# Tuning a nanobody against wheat inhibitor CM2

CM2 is a small, cysteine-rich protein from wheat (Triticum aestivum) and a member of the cereal alpha-amylase/trypsin inhibitor family. The site considered here combines a helical surface with loops near its C-terminus, and the binder was a 119-residue nanobody.

Target sequence: TGPYCYPGMGLPSNPLEGCREYVAQQTCGVGIVGSPVSTEPGNTPRDRCCKELYDASQHCRCEAVRYFIGRTSDPNSGVLKDLPGCPREPQRDFAKVLVTPGHCNVMTVHNTPYCLGLDI

Starting nanobody: QVQLVESGGGLVQPGGSLRLSCAASGSISSMFLVGWYRQAPGEQRESVASMFKSGSIFYADSVKGRFTISRDNAKNTVALQMNSLKPEDTAVYYCHALRELRDGGIAYWGQGTQVTVSS

Predicted structure:
Amino acid sequence: TGPYCYPGMGLPSNPLEGCREYVAQQTCGVGIVGSPVSTEPGNTPRDRCCKELYDASQHCRCEAVRYFIGRTSDPNSGVLKDLPGCPREPQRDFAKVLVTPGHCNVMTVHNTPYCLGLDI
Amino acid sequence: QVQLVESGGGLVQPGGSLRLSCAASGSISSMFLVGWYRQAPGEQRESVASMFKSGSIFYADSVKGRFTISRDNAKNTVALQMNSLKPEDTAVYYCHALRELRDGGIAYWGQGTQVTVSS
Repeated sequence: TGPYCYPGMGLPSNPLEGCREYVAQQTCGVGIVGSPVSTEPGNTPRDRCCKELYDASQHCRCEAVRYFIGRTSDPNSGVLKDLPGCPREPQRDFAKVLVTPGHCNVMTVHNTPYCLGLDI
Repeated sequence: QVQLVESGGGLVQPGGSLRLSCAASGSISSMFLVGWYRQAPGEQRESVASMFKSGSIFYADSVKGRFTISRDNAKNTVALQMNSLKPEDTAVYYCHALRELRDGGIAYWGQGTQVTVSS
């Protein structure tokens, strides 16, 4: 059998939900409705996002990103949403590099820190 | 394959400016991402600035408002204008490009150029 990398099975129900704030801040300069999160060391939006990626099994990290960014064929899929003045595409671009060096820098199913080519 | 060659590094006083340039041997207009990373001794490599194929740009929080990334597709170059430099900007700066492939990406790295900010 292949690895179980589905929301609710091998992945949380809403994979990388903790990355929404980080991605919005980095791409849109805005926070997500709710509240700004702490900038305390070890608990910044980046820290929480990277922890979620790290906690996911190596072989599921690319699928986690895929569910997070959604599919181009279904504009309502994924966790990312259009924000005022900030459509999803810049957010999707940034989300694709979350695993890479200089960001969370985590190994993926490809045994590299890369997951590009996720939209389809 | 694409080769990336950086230039423009050097020694500068705090508050000064430098402009880094990266020449590419292949087309950078087709890359998913082109950008700049840096690494200080004993530290992990850090993303400094990235320009995506879509036109969106990312800057690290530590450099926002001081650094500007730009691209010249006709000359196949990527530049990083660094203003108001601080000692903590001291690092080796690397040009980086990422080509998107179906099963993953191909990463290209330059050899790096040293930037030292010291009085």

Residues are numbered sequentially along each chain, without an antibody numbering scheme. All structures came from models, and all binding effects were predicted from those models rather than measured.

At the start, the nanobody's CDR2 lay against the target's helices around D93 and F94. CDR1 sat by the target's D93 and K96, CDR3 reached K96 and Y114, and framework residues met the target loop from P101 to H103. Each round made one mutation in the running best, beginning with this design.

## Round 1: F58->L

Should F58->L be adopted, the prediction was that the target would be held more weakly. In CDR2, F58 had rested against the target's Q26, F94 and H103. Leucine kept F94 and picked up T27, but no longer reached Q26 or H103. A flat ring probably filled this space better than a branched side chain, and phenylalanine stayed.

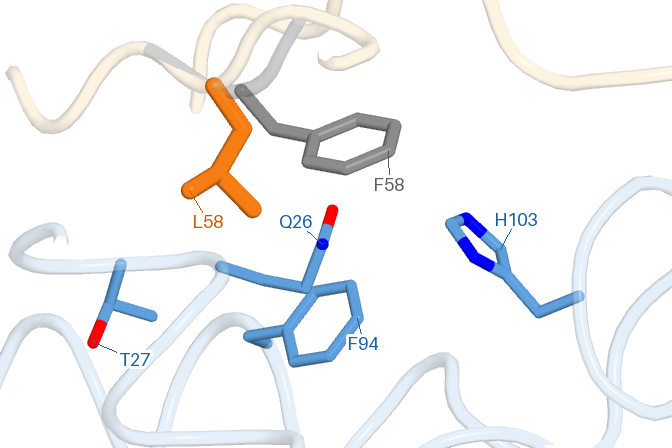
F58->L near the target's Q26, T27, F94 and H103, with the old side chain in gray, the new one in orange and target residues in blue. Each close-up shows one of several predicted models, with close polar atoms joined by dashes; some don't hold up in repeat predictions, and the text doesn't count them.

## Round 2: F32->L

F32->L was expected to weaken binding. The CDR1 ring had covered the target's D93 and K96, whereas leucine touched only K96. The binder's F58 gained contact with D93, apparently without making up the difference. A broad aromatic face can lie along the carbon portions of charged side chains, which may be why F32 suited this spot. It was retained.

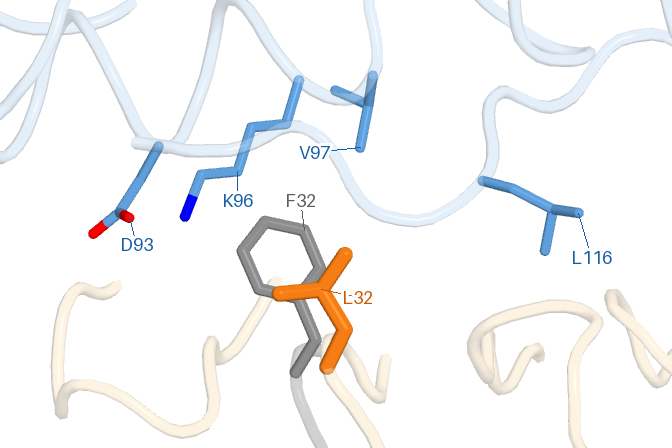
F32->L with the target's D93, K96, V97 and L116.

## Round 3: S56->W

S56->W, when placed in the running best, shifted predicted binding favorably. The CDR2 serine had touched the target's P90 and hydrogen-bonded to D93. Tryptophan gave up that bond but spread across the target's T27, P90 and F94. In this design, covering more of that largely nonpolar patch seemed to outweigh the lost polar contact. W56 was carried forward.

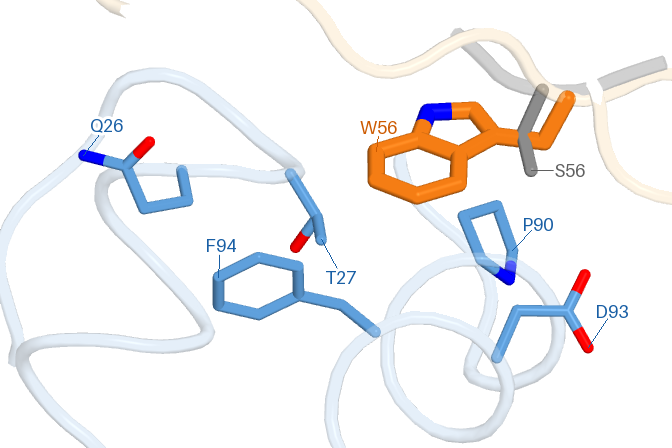
S56->W among the target's Q26, T27, P90, D93 and F94.

## Round 4: L98->I

With L98->I, the binder's computed affinity held about steady. L98, in CDR3, had leaned on the target's Y114 and L116, while isoleucine met only Y114.

Elsewhere, the binder's Y37 left the target's P101 to hydrogen-bond with Y114, and the binder's S47 lost the target's H103. The binder's F32 reached the target's V97, and S54 added a backbone hydrogen bond to the target's D93. These shifts may have roughly canceled, and L98 remained.

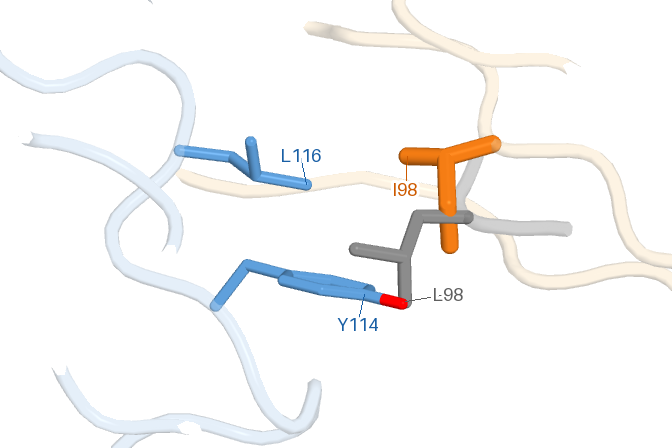
L98->I beside the target's Y114 and L116.

## Round 5: G104->M

For binding to the target, G104->M was a probable wash. The CDR3 glycine had only grazed the target's L116 and G117. With methionine, binder positions 103 and 104 both made backbone hydrogen bonds to L116, and the binder's D103 formed a salt bridge with the target's R66. The contacts do not explain why these additions brought no predicted gain. Glycine was kept.

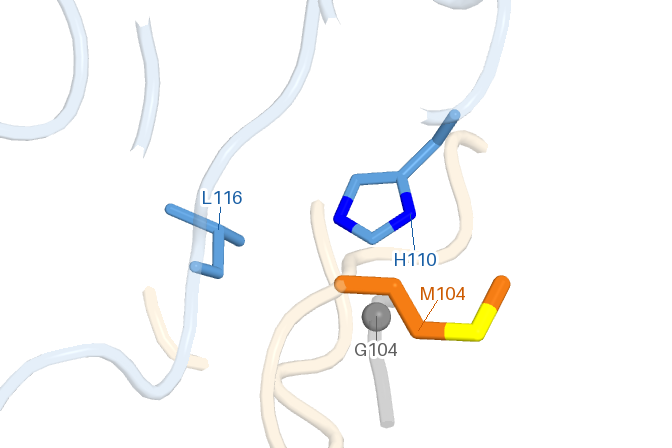
G104->M with the target's H110 and L116.

## Round 6: W56->N

W56->N likely made a poorer binder than the running best. Asparagine touched the target's P90 and hydrogen-bonded to D93, but gave up tryptophan's reach to T27 and F94. The binder's F32 also lost the target's D93, and its E100 lost both the salt bridge to the target's K96 and contact with L116. Those more distant losses may have mattered as much as the local one. W56 stayed.

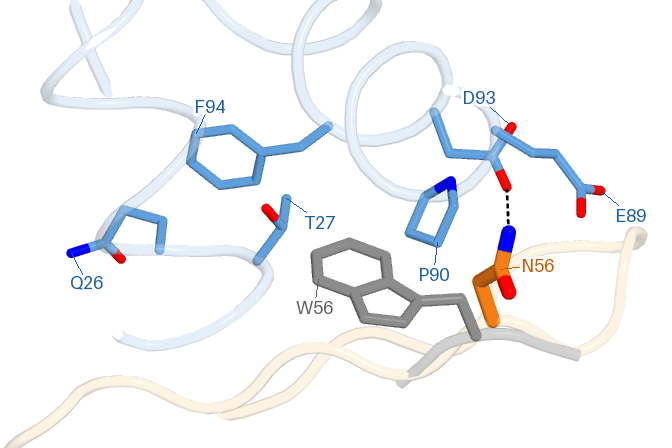
W56->N among the target's Q26, T27, E89, P90, D93 and F94.

## Round 7: R99->K

Were R99->K adopted, the target would be held about as tightly, according to the model. Both side chains at this CDR3 position barely brushed the target's L116. Exchanging one positive charge for another at the edge of the interface presumably changed little that the target could feel, so arginine stayed.

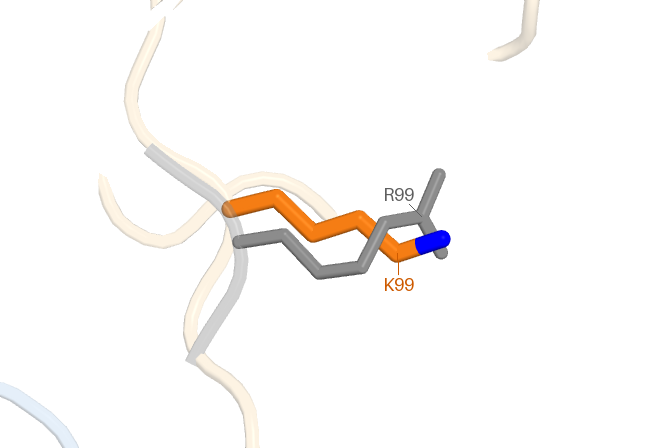
R99->K, with no target residue close enough to be drawn.

## Round 8: F58->H

F58->H was expected to improve binding. In the running best, F58 lay against the target's F94 and H103. Histidine kept F94 and let go of H103, while both touching the target's Q26 and hydrogen-bonding to it. The binder's Y37 lost its hydrogen bond to the backbone of the target's P101.

Unlike leucine in round 1, histidine preserved a flat ring, and its nitrogens could pair with a glutamine amide. That combination plausibly suited a spot bordered by both aromatic and polar residues. H58 joined W56 in the running best.

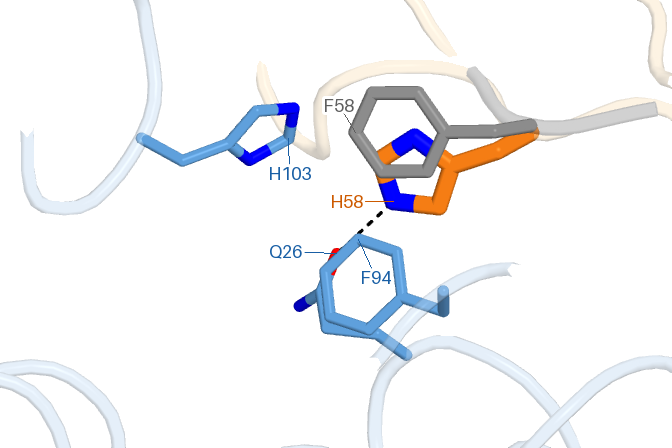
F58->H beside the target's Q26, F94 and H103.

## Round 9: S54->H

Placed in the running best, S54->H left predicted binding about where it was. The CDR2 serine had hydrogen-bonded to the target's D93. Histidine preserved that bond and also reached the target's E89, with both packing and a hydrogen bond. Keeping a partner for D93 may have been what counted, since the additions brought no clear benefit. Serine remained.

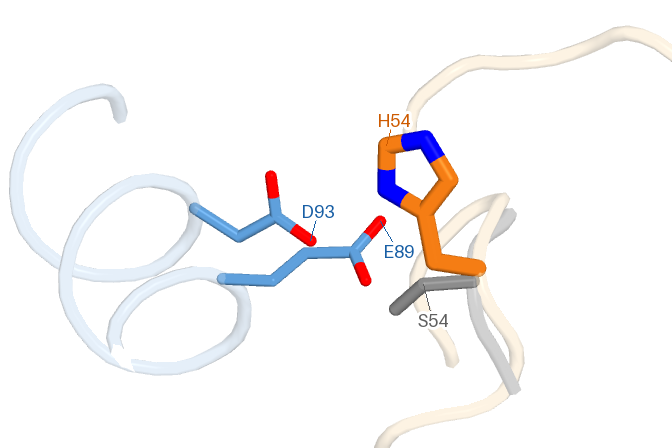
S54->H with the target's E89 and D93.

## Round 10: W56->L

After W56->L, the binder's modeled affinity was essentially unchanged. Leucine kept the target's P90 but fell short of T27 and F94. The contacts alone do not explain why this cost so little, though the result suggested that tryptophan's full reach was dispensable now that H58 was present. With no gain on offer, W56 stayed.

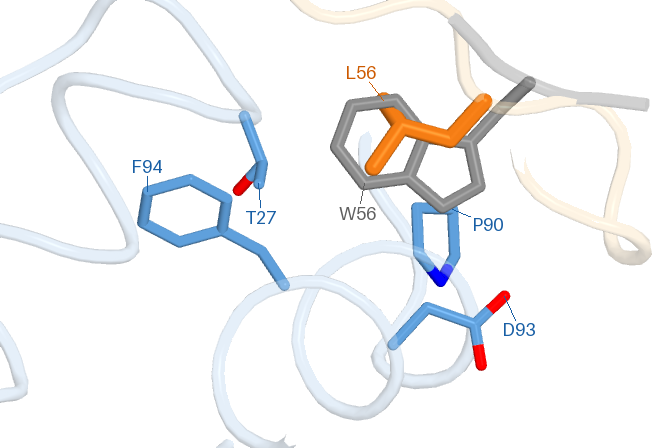
W56->L near the target's T27, P90, D93 and F94.

## Round 11: S54->I

S54->I was a probable impairment to binding, and a large one. The model could not place this variant on the target with confidence, so its contacts could not be read. Serine and histidine had both donated a hydrogen bond to the target's D93, which an isoleucine side chain cannot do. Putting a branched hydrocarbon beside that carboxylate was a plausible cause, and S54 was retained.

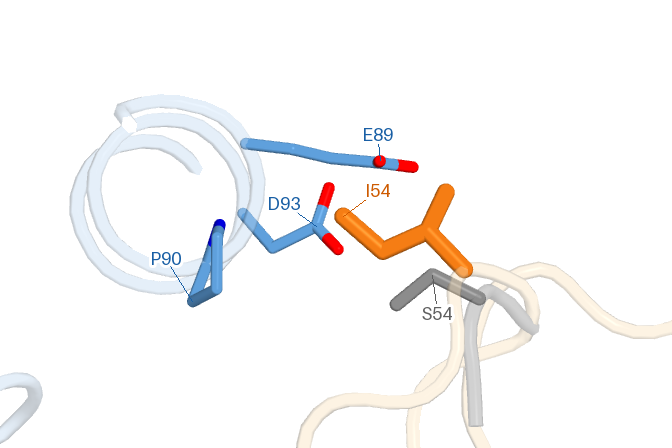
S54->I, with the variant laid onto the earlier design's pose, near the target's E89, P90 and D93.

## Round 12: A107->G

A107->G likely gave a better binder than the running best. The CDR3 alanine had pressed against the target's Y114, which glycine only skimmed. Meanwhile, the binder's D103 gained a backbone hydrogen bond to the target's H110. Removing the methyl group may have let the loop settle more comfortably, since glycine allows backbone angles that other residues resist. G107 was carried forward alongside W56 and H58.

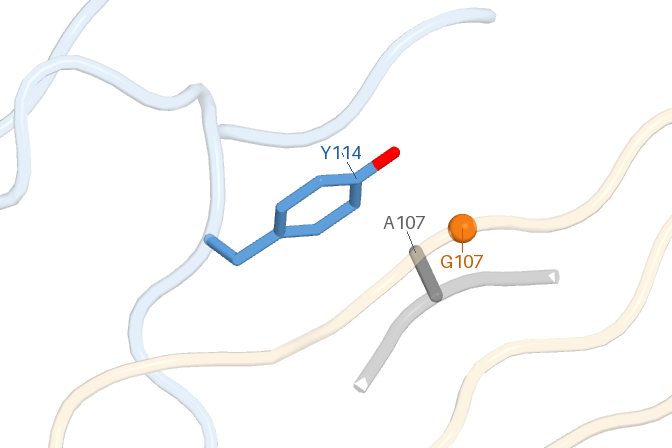
A107->G beside the target's Y114.

## Round 13: G105->H

If G105->H were adopted, the target would be held more weakly, the model indicated. This CDR3 glycine had made only slight contact with the target's Y114 and L116. Histidine packed against Y114 and hydrogen-bonded to the backbone of the target's C115, while the binder's R45 gained a backbone bond to the target's G102.

However, the binder's F32, L98 and E100 all lost contact with the target's L116. Uncovering that leucine probably cost more than the new bonds returned, and G105 stayed.

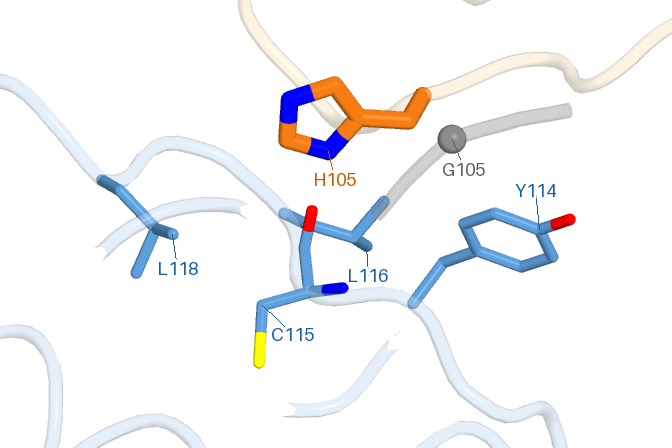
G105->H with the target's Y114, C115, L116 and L118.

## Round 14: R102->F

R102->F was predicted to weaken binding. The CDR3 arginine had hovered at the fringe of the target's L116 and G117, whereas phenylalanine settled against K96, C115 and L118. Once again, the binder's F32, L98 and E100 came away from the target's L116. The new ring seemed to gain its contacts at the expense of a more useful arrangement, so R102 was kept.

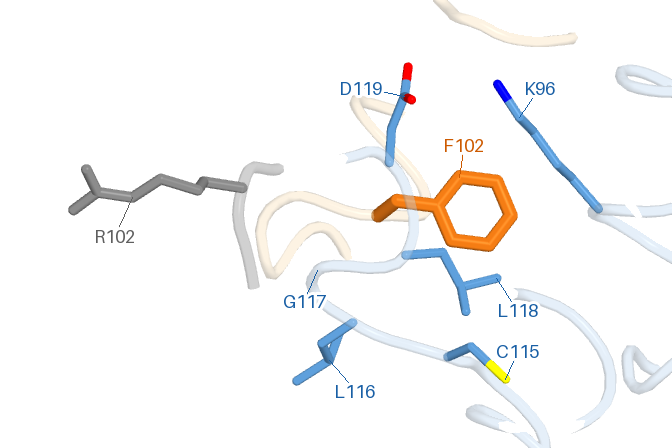
R102->F, with the old binder laid onto the new pose, among the target's K96, C115, L116, G117, L118 and D119.

## Round 15: L98->Y

Introduced into the running best, L98->Y shifted computed binding unfavorably. Tyrosine kept the target's Y114 but lost L116. The binder's G105 and W109 gained hydrogen bonds to the target's C115 backbone and Y114, respectively. Against that, its F32 and E100 lost L116, and its F52 lost the target's V97.

Isoleucine had also let go of L116 without a predicted penalty, so the wider disruption from the larger ring was the likelier problem. L98 remained.

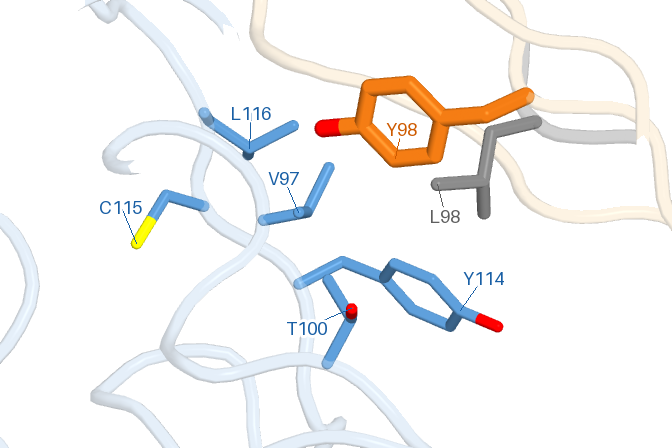
L98->Y with the target's V97, T100, Y114, C115 and L116.

## Round 16: L101->I

With L101->I in the binder, predicted affinity stayed roughly level. Either residue at this CDR3 position hardly reached the target's L116 and G117. The binder's D103 traded its backbone hydrogen bond to the target's H110 for one to L116. This looked like an even exchange following a conservative mutation, and leucine stayed.

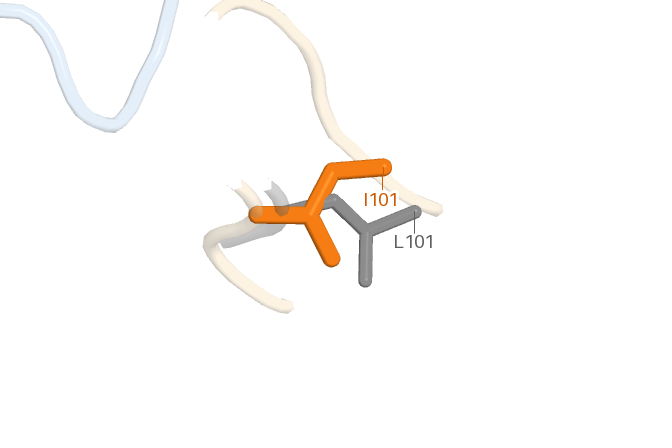
L101->I, with no target residue near enough to be shown.

## Round 17: W56->S

W56->S was a probable wash for binding. Serine gave up the target's T27 and F94, kept P90 and restored the hydrogen bond to D93. This reversed the mutation from round 3 without a clear predicted cost. Tryptophan's advantage may therefore have depended on its surroundings, which by now included H58 and G107, though the contacts did not show how. W56 was retained.

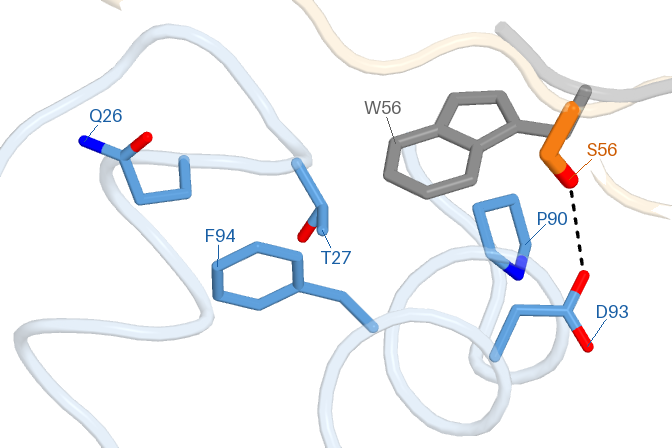
W56->S among the target's Q26, T27, P90, D93 and F94.

## What CM2 wants from a binder

The best design overall carried S56->W + F58->H + A107->G. Its interface was modeled with confidence, and it was predicted to bind far better than the starting nanobody.

Final nanobody: QVQLVESGGGLVQPGGSLRLSCAASGSISSMFLVGWYRQAPGEQRESVASMFKSGWIHYADSVKGRFTISRDNAKNTVALQMNSLKPEDTAVYYCHALRELRDGGIGYWGQGTQVTVSS

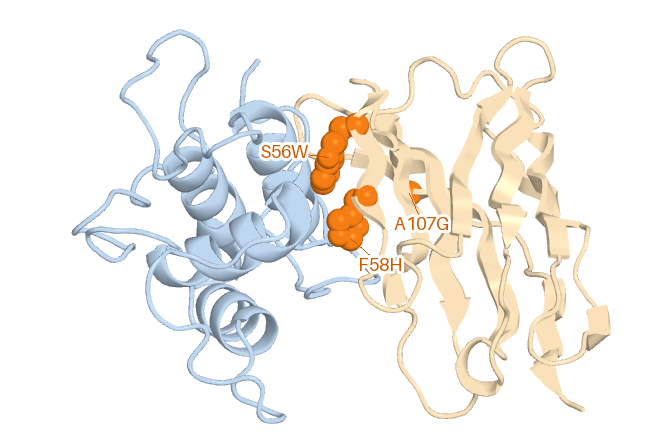
The whole final complex, with the target in pale blue, the binder in pale orange and side chains that differ from the start as orange spheres.

On the target's helices, the predictions favor a hydrogen-bond donor at binder position 54 to meet D93, and a polar ring at 58 to meet Q26 and F94. They prefer phenylalanine to leucine at binder position 32, over the target's D93 and K96. Position 56 depends on context: tryptophan helped early and asparagine then hurt, but leucine and serine each matched tryptophan later.

Along the target's C-terminal loop, the predictions favor a medium-sized aliphatic residue at binder position 98 and glycine at 105 and 107. In the final model, the binder's F32, L98 and E100 gathered around the target's L116, with E100 also forming a salt bridge to K96. The binder's framework added support through Y37, S47 and W109 along the target's P101 to H103, though none of these was mutated.

The predictions argue most strongly against isoleucine at binder position 54. They also disfavor the rings tried at binder positions 98, 102 and 105, each of which brought new contacts but loosened the packing around the target's L116.